# Designing an antibody Fv against a DUF1905 domain

The starting design is an antibody Fv that lies across the strands and loops of a DUF1905 domain-containing protein from Propionibacteriales. All structures and binding effects here are computational predictions, not measurements.

Target: MEDFSFTAELWQWEAQTTSSWFFVSLPADLADDLRMEAGPPRGFGSIRVEVVIGSSVWKTSVFPSDGTFVLPVKKPVRVKEGIDPGDTVEVSVRPIDD

Starting design: VH: QVQLVQSGAEVKKPGASVKVSCKASGYSDDVDLMGWFRQAPGQGLEWIGDIDPEEGETNYNEIFKGKATMTADTSTNTAYMELSSLRSEDTAVYYCSRINIFIAADYWGQGTLVTVSS VL: DIQMTQRPDSLSASVGDRVTMSCKSSQSLYDSRFFGTSLTWYQQKPGQPPKLLIYWASKRFSGVPDRFSGSGSGTDFTFTISSLQPEDIATYYCQNSQNGYITFGQGTKVEIK

This is the structural model for those sequences.
């Protein structure tokens, strides 16, 4: 069981004319630990994870960005958990091999 | 493995509508969109738009606003693209493709030929 | 809207030749948020859907042979086939996806002499 827990700010990728995308960034130290725990890298270097935010639990991937990983947080989760850009969010991720 | 299977070829009269389906199999990530593209005979590729199947959010090429309507049904893992007021210049092969926002359009359907003739 | 211009429109080469083609964008394609260049190369053979070859200007997609490569930054990009094979007869398209809008170049058709 390799759960990695952290807090991070929810941020919005400011796209001019496209769908809005919202992410949390993993702390750099945690990103290194996650790489060591995960298996061989996939396509773009992403890692499959199970994520917990509040009462929301789901499977997705984290993607490499700026020396760490970014985790997408979709609208159903944001609405359910009442979180908006600028909020500090408690996050738990666990690498999975599915 | 990701697989996209489109509905079969269609022949339509000018003024009619057509709805093309794209059934996806395999897992997806939160950053996957379903994109729609067309290619007229002997011509290049043209992006129509994309849809986030989970959120229903759409993004259209301005040329296709009012012409194309994209929808998705998550219970069947099927995306749809409807074209209205068909004209002969809408004759093309229409493709769906999975777009991973960190990679590109990495998996494509087999294409659906739509022929518009009087 | 970012315009993509490919050169040449077509070319003929012999098996084993090094083939290059260019793609020029009307604006820089660098995305500072993700430290990458949103430029993609596809191969399309007659009667088939496009096939992803190169993304982020230079990264080969899974299963793509080493003879295919991409390079460039800013507005000027190059796609290279180091040793042309008979199965490489196709049209090659560059594509940008800056800000989520997708535009394609007009394509470069590659034929064997």
């Amino acid at each position: 069981m390799e759960d990695f827990s952290f807090t991070a700010e929810l941020w919005q990728w400011e796209a001019q004319t496209t769908s809005s995308w919202f992410f949390v960034s993993l702390p750099a130290d945690l990103a290194d630990d996650l790489r060591m725990e995960a298996g061989p890298p996939r396509g773009f270097g992403s890692i499959r994870v199970e994520v917990v935010i509040g009462s929301s639990v789901w499977k997705t991937s984290v993607f490499p960005s700026d020396g760490t990983f970014v985790l997408p947080v979709k609208k159903p989760v944001r609405v359910k958990e009442g979180i908006d850009p600028g909020d500090t969010v408690e996050v738990s991720v666990r690498p999975i091999d599915d | 493995q990701v697989q996209l299977v489109q509905s079969g070829a269609e022949v339509k009269k000018p003024g009619a509508s057509v709805k093309v389906s794209c059934k996806a199999s395999g897992y997806s990530d939160d950053v996957d969109l379903m994109g729609w593209f067309r290619q007229a005979p002997g011509q290049g590729l043209e992006w129509i738009g994309d849809i986030d199947p989970e959120e229903g959010e759409t993004n259209y090429n301005e040329i296709f606003k009012g012409k194309a309507t994209m929808t998705a049904d998550t219970s069947t893992n099927t995306a749809y693209m409807e074209l209205s007021s068909l004209r002969s210049e809408d004759t093309a092969v229409y493709y769906c493709s999975r777009i991973n926002i960190f990679i590109a359009a990495d998996y494509w359907g087999q294409g659906t030929l739509v022929t518009v003739s009087s | 809207d970012i315009q993509m211009t490919q050169r040449p429109d077509s070319l003929s080469a012999s098996v084993g030749d090094r083939v290059t083609m260019s793609c020029k964008s009307s604006q820089s394609l660098y995305d500072s948020r993700f430290f990458g260049t949103s430029l993609t190369w596809y191969q399309q053979k007659p009667g088939q859907p496009p096939k992803l070859l190169i993304y982020w200007a230079s990264k080969r997609f899974s299963g793509v042979p080493d003879r295919f490569s991409g390079s460039g930054s800013g507005t000027d990009f190059t796609f290279t086939i180091s040793s042309l094979q008979p199965e490489d007869i196709a049209t090659y398209y560059c594509q940008n996806s800056q800000n989520g809008y997708i535009t394609f170049g007009q394509g470069t058709k590659v034929e064997i002499k």

Heavy-chain residues carry the prefix H:, light-chain residues L:, and target residues none. Numbering is sequential along each chain.

In CDR-H1, H:D29 forms a salt bridge with R48, and H:D30 hydrogen-bonds to W58 and T60. CDR-H2 carboxylates pair with K74, while CDR-H3 rests on the aromatic W21, F23, F44 and F63. The light chain reaches W11 and W13 on one side and F44 on the other. Each round is compared with the reference, the best design so far.

## 1. H:I101V

Problem: What happens when this CDR-H3 isoleucine loses one carbon?

Solution: The mutation is predicted to be neutral, so the reference stands. Isoleucine packs against W21, and valine touches both W21 and W13. Either branched hydrophobe appears to suit these indole rings.

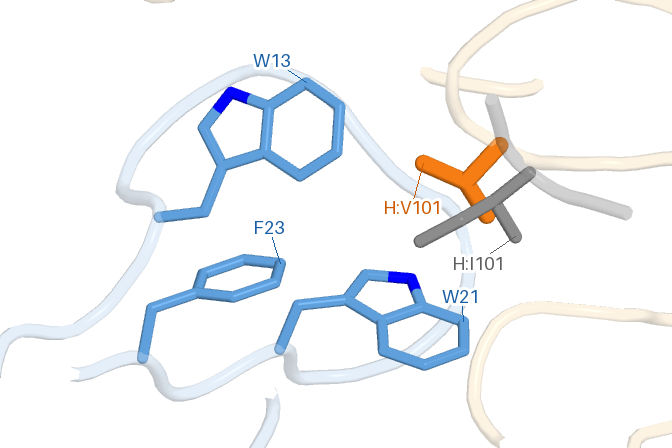
H:I101V beside W13, W21 and F23, with the old side chain gray, the new one orange and target residues blue. The close-ups each come from a single predicted structure, whose polar contacts are dashed; a bond that most other predictions lack is treated as absent in the text.

## 2. H:F102Y and L:F34V

Problem: Does it help to add a hydroxyl in CDR-H3 while removing a ring from CDR-L1?

Solution: Predicted affinity is about the same, and neither mutation is kept. The tyrosine retains F44 and F63, loses F23 and hydrogen-bonds to the P64 backbone. The valine trades W13 for W11. Gains and losses may cancel.

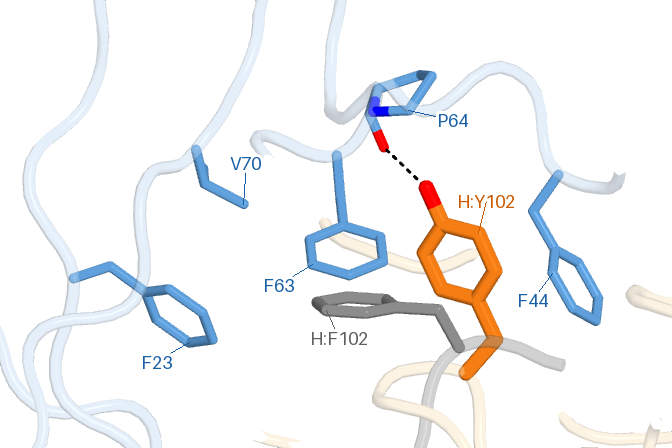
H:F102Y with F23, F44, F63, P64 and V70.

## 3. H:E55W and L:N99Y

Problem: How do new aromatic rings fare in CDR-H2 and CDR-L3?

Solution: The pair scores level with the reference and is set aside. Tryptophan reaches P76 but gives up the glutamate's contacts with K74 and K75. Tyrosine meets W13, whereas asparagine only grazed the loop from Q16 to T18. The added packing may merely offset lost polar interactions.

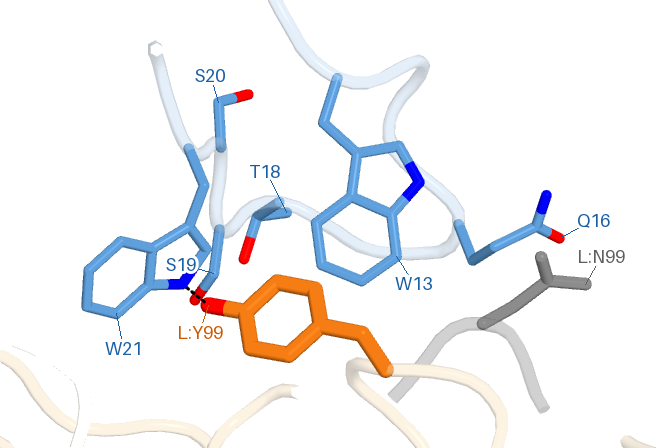
L:N99Y with W13, Q16, T18, S19, S20 and W21.

## 4. H:F102I

Problem: Can isoleucine stand in for the phenylalanine of CDR-H3?

Solution: Predicted affinity increases, and this design becomes the reference. Isoleucine keeps F23 and F63 but releases F44, which now meets H:D106 and L:L52 and leaves L:W56. Since tyrosine brought no net gain in round 2, a compact aliphatic group may fit among these rings better than another ring.

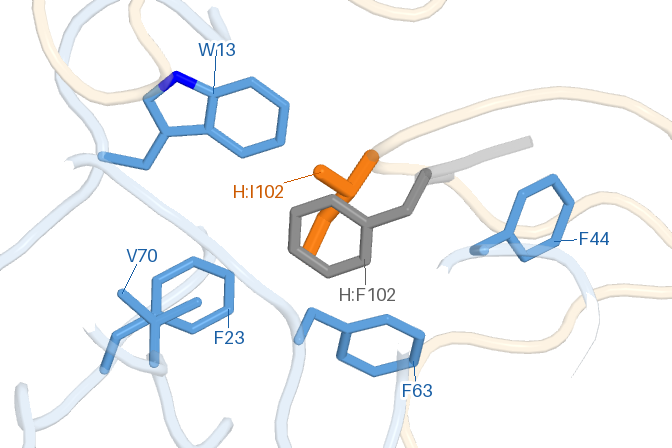
H:F102I among W13, F23, F44, F63 and V70.

## 5. H:D29L and H:E55D

Problem: What follows from making a CDR-H1 acid hydrophobic and shortening one in CDR-H2?

Solution: The design scores below the reference and is dropped. Leucine cannot reproduce the R48 salt bridge or the hydrogen bonds to S61. The pose shifts, and H:D30 loses its bonds to W58 and T60. H:D55 also slips off P76, but the broken CDR-H1 network is the likelier cause.

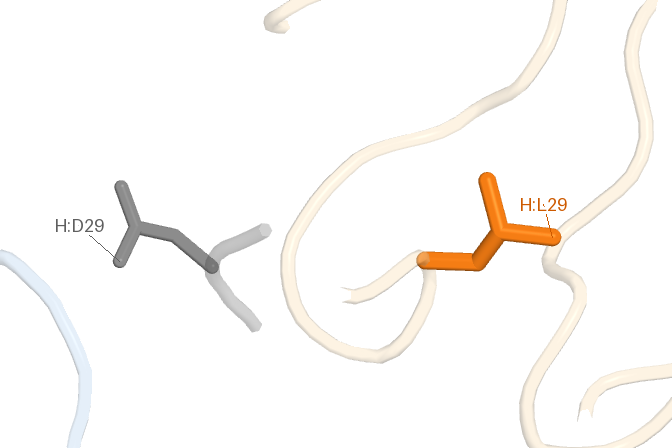
H:D29L, with the old binder laid onto the new pose and no target residue near enough to draw.

## 6. L:Y55K and L:F61Y

Problem: Is a framework lysine useful alongside a CDR-L2 tyrosine?

Solution: Predicted affinity decreases, so both are discarded. Old and new residues alike touch F44, and L:Y61 retains G43, so these contacts do not explain the drop. A flexible, charged lysine may be a poorer neighbour for a phenyl ring, though neither mutation is tested alone.

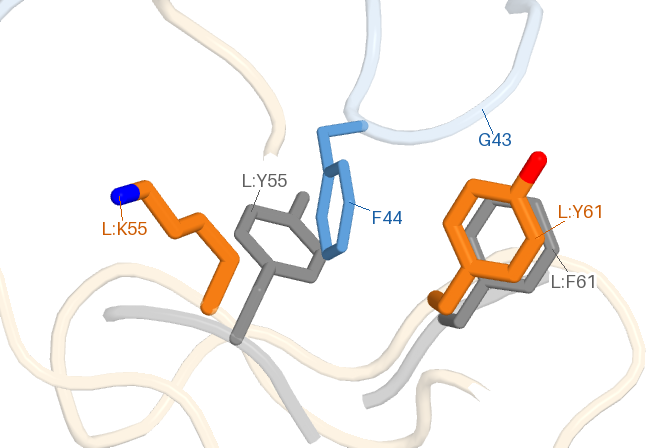
L:F61Y and L:Y55K beside G43 and F44.

## 7. H:I103S

Problem: What if this CDR-H3 hydrophobe becomes small and polar?

Solution: The change is predicted to be neutral and is not adopted. Serine loses the isoleucine's packing on F44 and F63, but H:I101 picks up F23, F63 and P72. The neighbour seems to compensate.

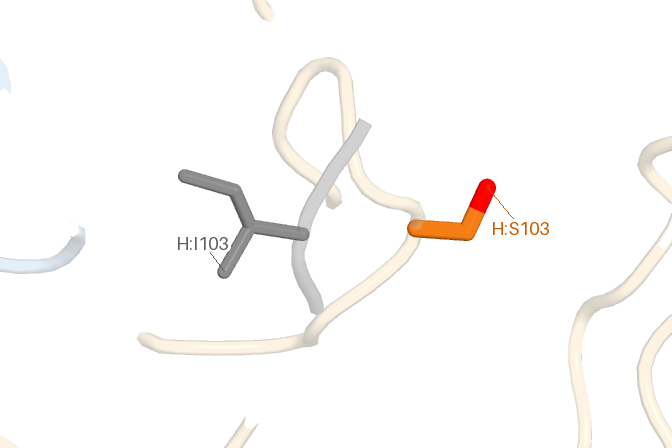
H:I103S, with the old binder laid onto the new pose and no target residue within drawing range.

## 8. H:A104L

Problem: What does extra bulk do at the next CDR-H3 position?

Solution: It is predicted to be deleterious, and the alanine stays. Leucine packs on F44, which alanine only brushes, yet H:Y27 and H:D30 lose hydrogen bonds to R42 and W58. The larger side chain may gain its contact by disturbing the fit elsewhere.

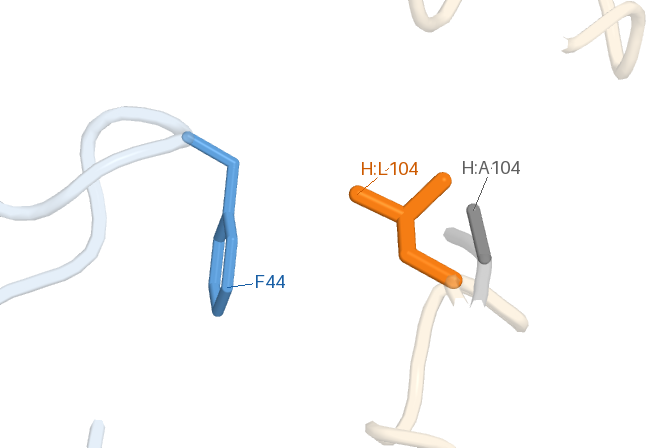
H:A104L beside F44.

## 9. H:A104V and L:Y55S

Problem: How does valine fare there, paired with a framework serine?

Solution: Predicted affinity is lower, and the reference is unchanged. Valine hardly reaches F44, serine still touches it with far less surface than tyrosine offers, and the pose shifts. Either crowding in CDR-H3 or loss of the ring could be responsible.

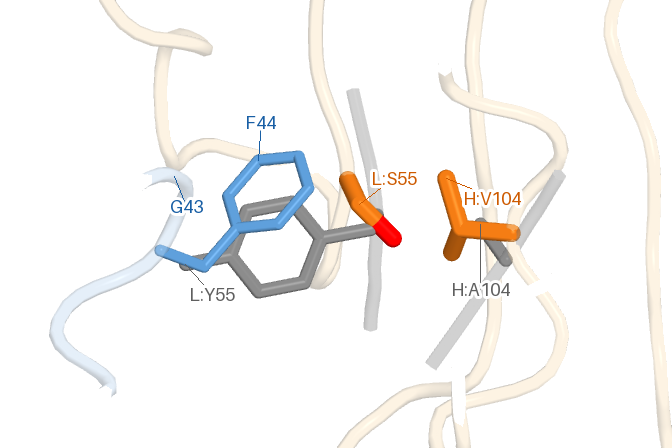
L:Y55S and H:A104V near G43 and F44.

## 10. L:Y55R and L:F61V

Problem: Can arginine and valine replace these two light-chain aromatics?

Solution: The pair scores below the reference and is rejected. Arginine keeps F44 and adds a hydrogen bond to the G43 backbone, but valine loses the phenylalanine's hold on both residues. The new bond apparently cannot make up for the missing rings.

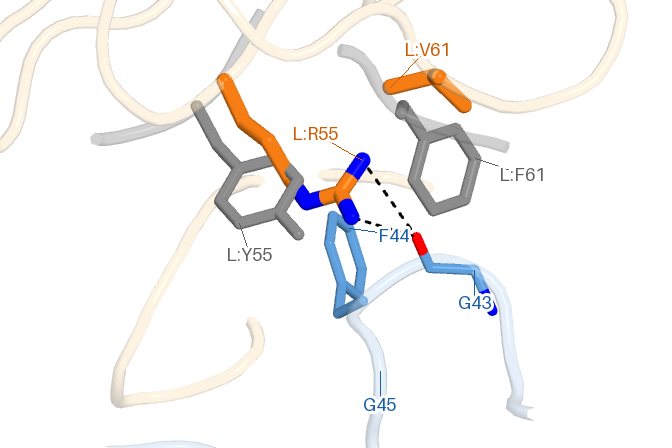
L:Y55R and L:F61V near G43, F44 and G45.

## 11. H:M34I and L:R33D

Problem: What comes of a hydrophobic swap in CDR-H1 and a charge reversal in CDR-L1?

Solution: The combination is predicted to be beneficial and becomes the reference. Contacts offer little explanation: the arginine's interactions with W11, W13 and S65 vanish, and neither new residue touches the target steadily. L:F34 does gain W11, so the loop may settle differently, but credit cannot be divided.

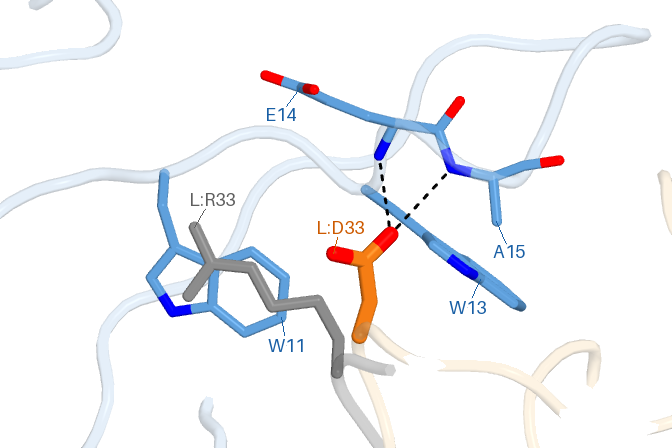
L:R33D near W11, W13, E14 and A15.

## 12. L:F34M, L:F61D and L:G100S

Problem: What happens when all three light-chain CDRs change together?

Solution: Predicted affinity decreases, and none of the mutations is kept. Methionine extends from W11 to W13, F23 and V70, and serine adds a hydrogen bond to Q16. Aspartate, however, abandons G43 and F44. As in round 10, uncovering that loop is a plausible cost.

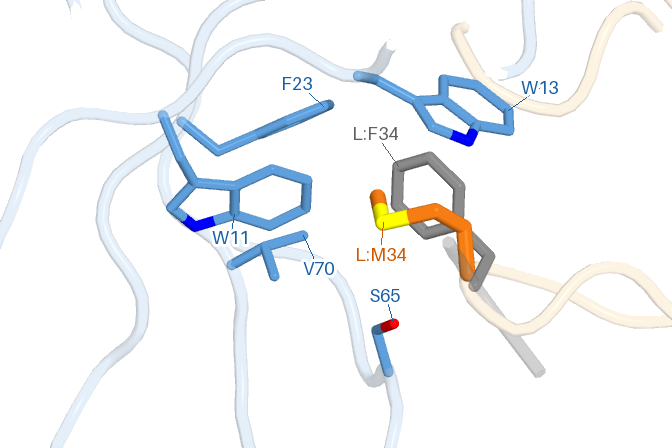
L:F34M with W11, W13, F23, S65 and V70.

## 13. H:I101V and L:Y101R

Problem: How does the valine of round 1 behave with an arginine in CDR-L3?

Solution: This design scores above the reference and replaces it. Valine preserves the packing on W13 and W21, while arginine grazes T18, where tyrosine had no steady contact. L:D33 gains W11 and L:F34 gains V70. The valine's earlier neutrality points toward the arginine, but the background has since changed.

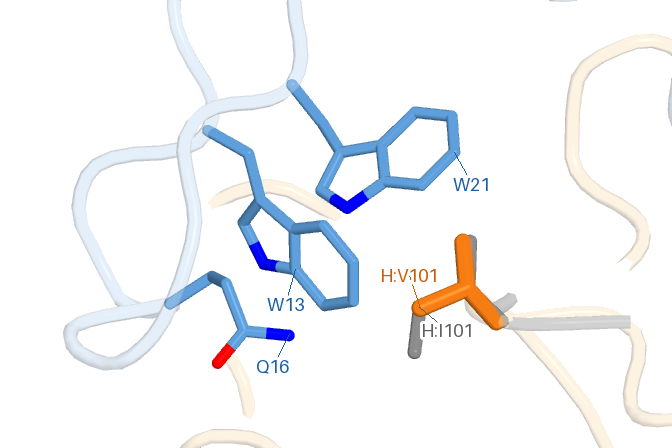
H:I101V with W13, Q16 and W21.

## 14. H:S28L and L:K59T

Problem: What is the effect of leucine in CDR-H1 with threonine in CDR-L2?

Solution: Predicted affinity barely moves, so both are left behind. The backbone hydrogen bond from H:S28 to R48 disappears, while H:D29 and H:D30 form new bonds to T60, perhaps compensating. Neither L:K59 nor its replacement holds a contact here.

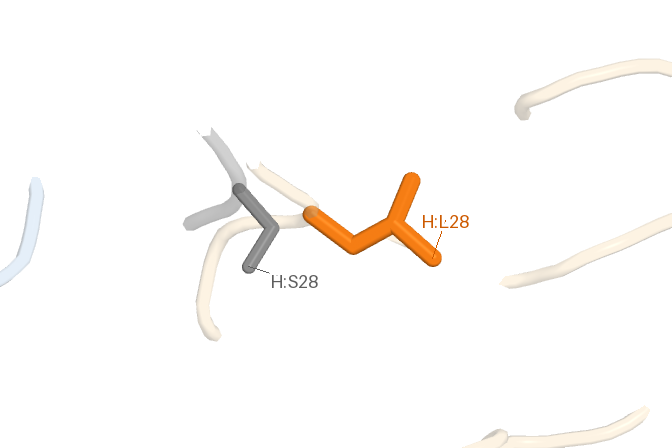
H:S28L, with no target residue close enough to show.

## 15. H:I103S, H:A104G and L:S38F

Problem: What if CDR-H3 is trimmed while CDR-L1 gains a ring?

Solution: Predicted affinity is higher, and all three mutations enter the reference. Phenylalanine packs on W13, making a contact that L:S38 lacked. H:S103 still touches F44, glycine largely withdraws from it, and L:N99 gains hydrogen bonds to T17. H:I103S alone was neutral in round 7, so the new ring or the room left by glycine may matter more, though neither is isolated.

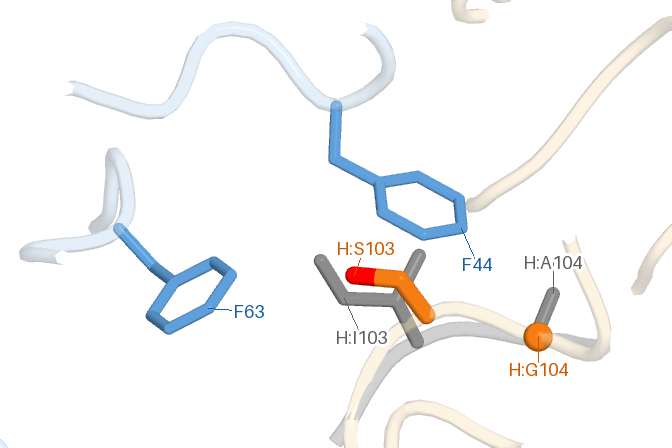
H:I103S and H:A104G beside F44 and F63.

## 16. L:L29I

Problem: Does moving a methyl branch in CDR-L1 matter?

Solution: The mutation is predicted to be neutral, and leucine remains. Neither isomer makes steady contact with the target, which fits the lack of effect.

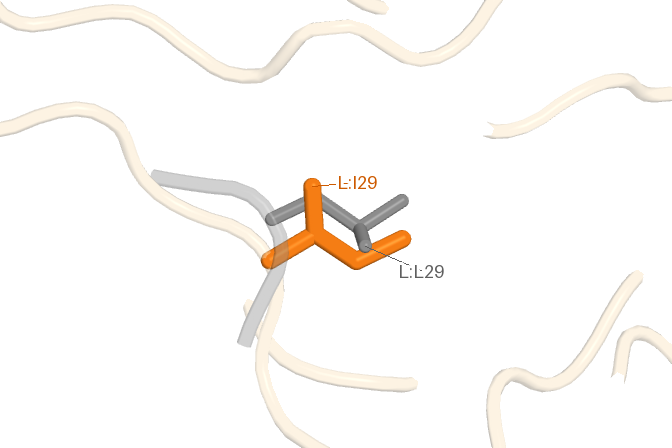
L:L29I, with no target residue near enough to appear.

## 17. L:F35K and L:K59T

Problem: What results from adding a lysine to CDR-L1 and removing one from CDR-L2?

Solution: The design scores about even with the reference and is not retained. L:K35 packs on D66 as phenylalanine does and adds a salt bridge, while L:T59 again makes no steady contact. The cost of shedding water may cancel the benefit of pairing the charges.

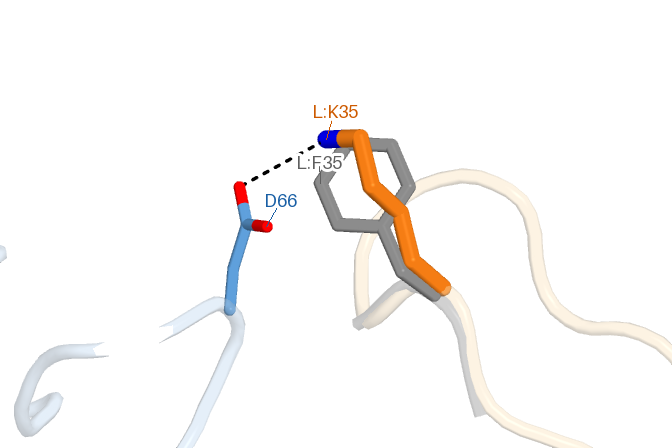
L:F35K beside D66.

## 18. H:E54D, H:E55D and L:Q98L

Problem: How do two shorter CDR-H2 acids fare with a leucine in CDR-L3?

Solution: Predicted affinity is essentially unchanged, and the reference holds. Both glutamates only skim K74. H:D54 forms a salt bridge with it, H:D55 withdraws, and L:L98 stays off the target like the glutamine. Because H:D52 already pairs with K74, another acid may add little.

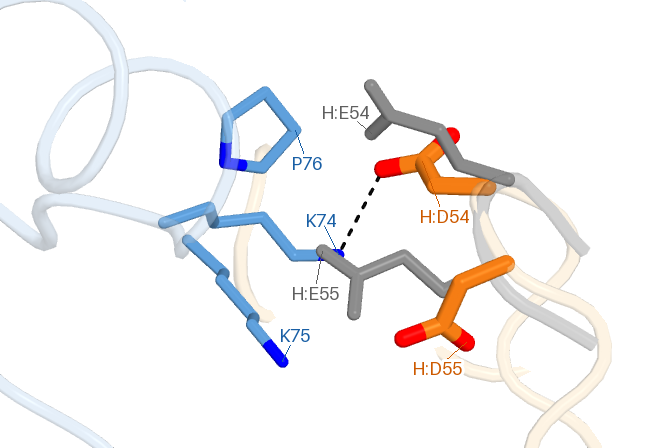
H:E54D and H:E55D near K74, K75 and P76.

## What the target wants

The best design comes from round 15, and its predicted affinity is far higher than at the start. It carries H:M34I, H:I101V, H:F102I, H:I103S, H:A104G, L:R33D, L:S38F and L:Y101R, and its interface is modelled with confidence.

Final design: VH: QVQLVQSGAEVKKPGASVKVSCKASGYSDDVDLIGWFRQAPGQGLEWIGDIDPEEGETNYNEIFKGKATMTADTSTNTAYMELSSLRSEDTAVYYCSRINVISGADYWGQGTLVTVSS VL: DIQMTQRPDSLSASVGDRVTMSCKSSQSLYDSDFFGTFLTWYQQKPGQPPKLLIYWASKRFSGVPDRFSGSGSGTDFTFTISSLQPEDIATYYCQNSQNGRITFGQGTKVEIK

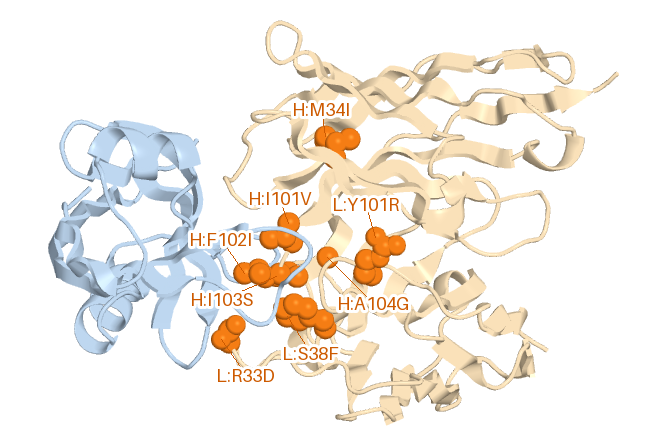
The final complex, with the target pale blue, the binder pale orange and side chains that differ from the start as orange spheres.

The predictions favor acids along the target's polar edge: H:D29 for R48 and S61, H:D30 for W58 and T60, and H:D52 for K74. The aromatic centre suits compact hydrophobes, with H:V31, H:V101 and H:I102 covering W13, W21, F23 and F63. H:F102I is the only predicted gain traced to a single mutation.

In the light chain, the favored design sets the rings of L:F34 and L:F38 against W13, while L:D33, L:N99 and L:G100 hydrogen-bond along the loop from E14 to T18. Around G43 and F44, the predictions favor keeping L:Y55 and L:F61 and leaving H:G104 small.

They disfavor bulk at that heavy-chain position and, on evidence from combined mutations only, replacing L:Y55, L:F61 or H:D29. Extra salt bridges to D66 or K74 come with no predicted gain.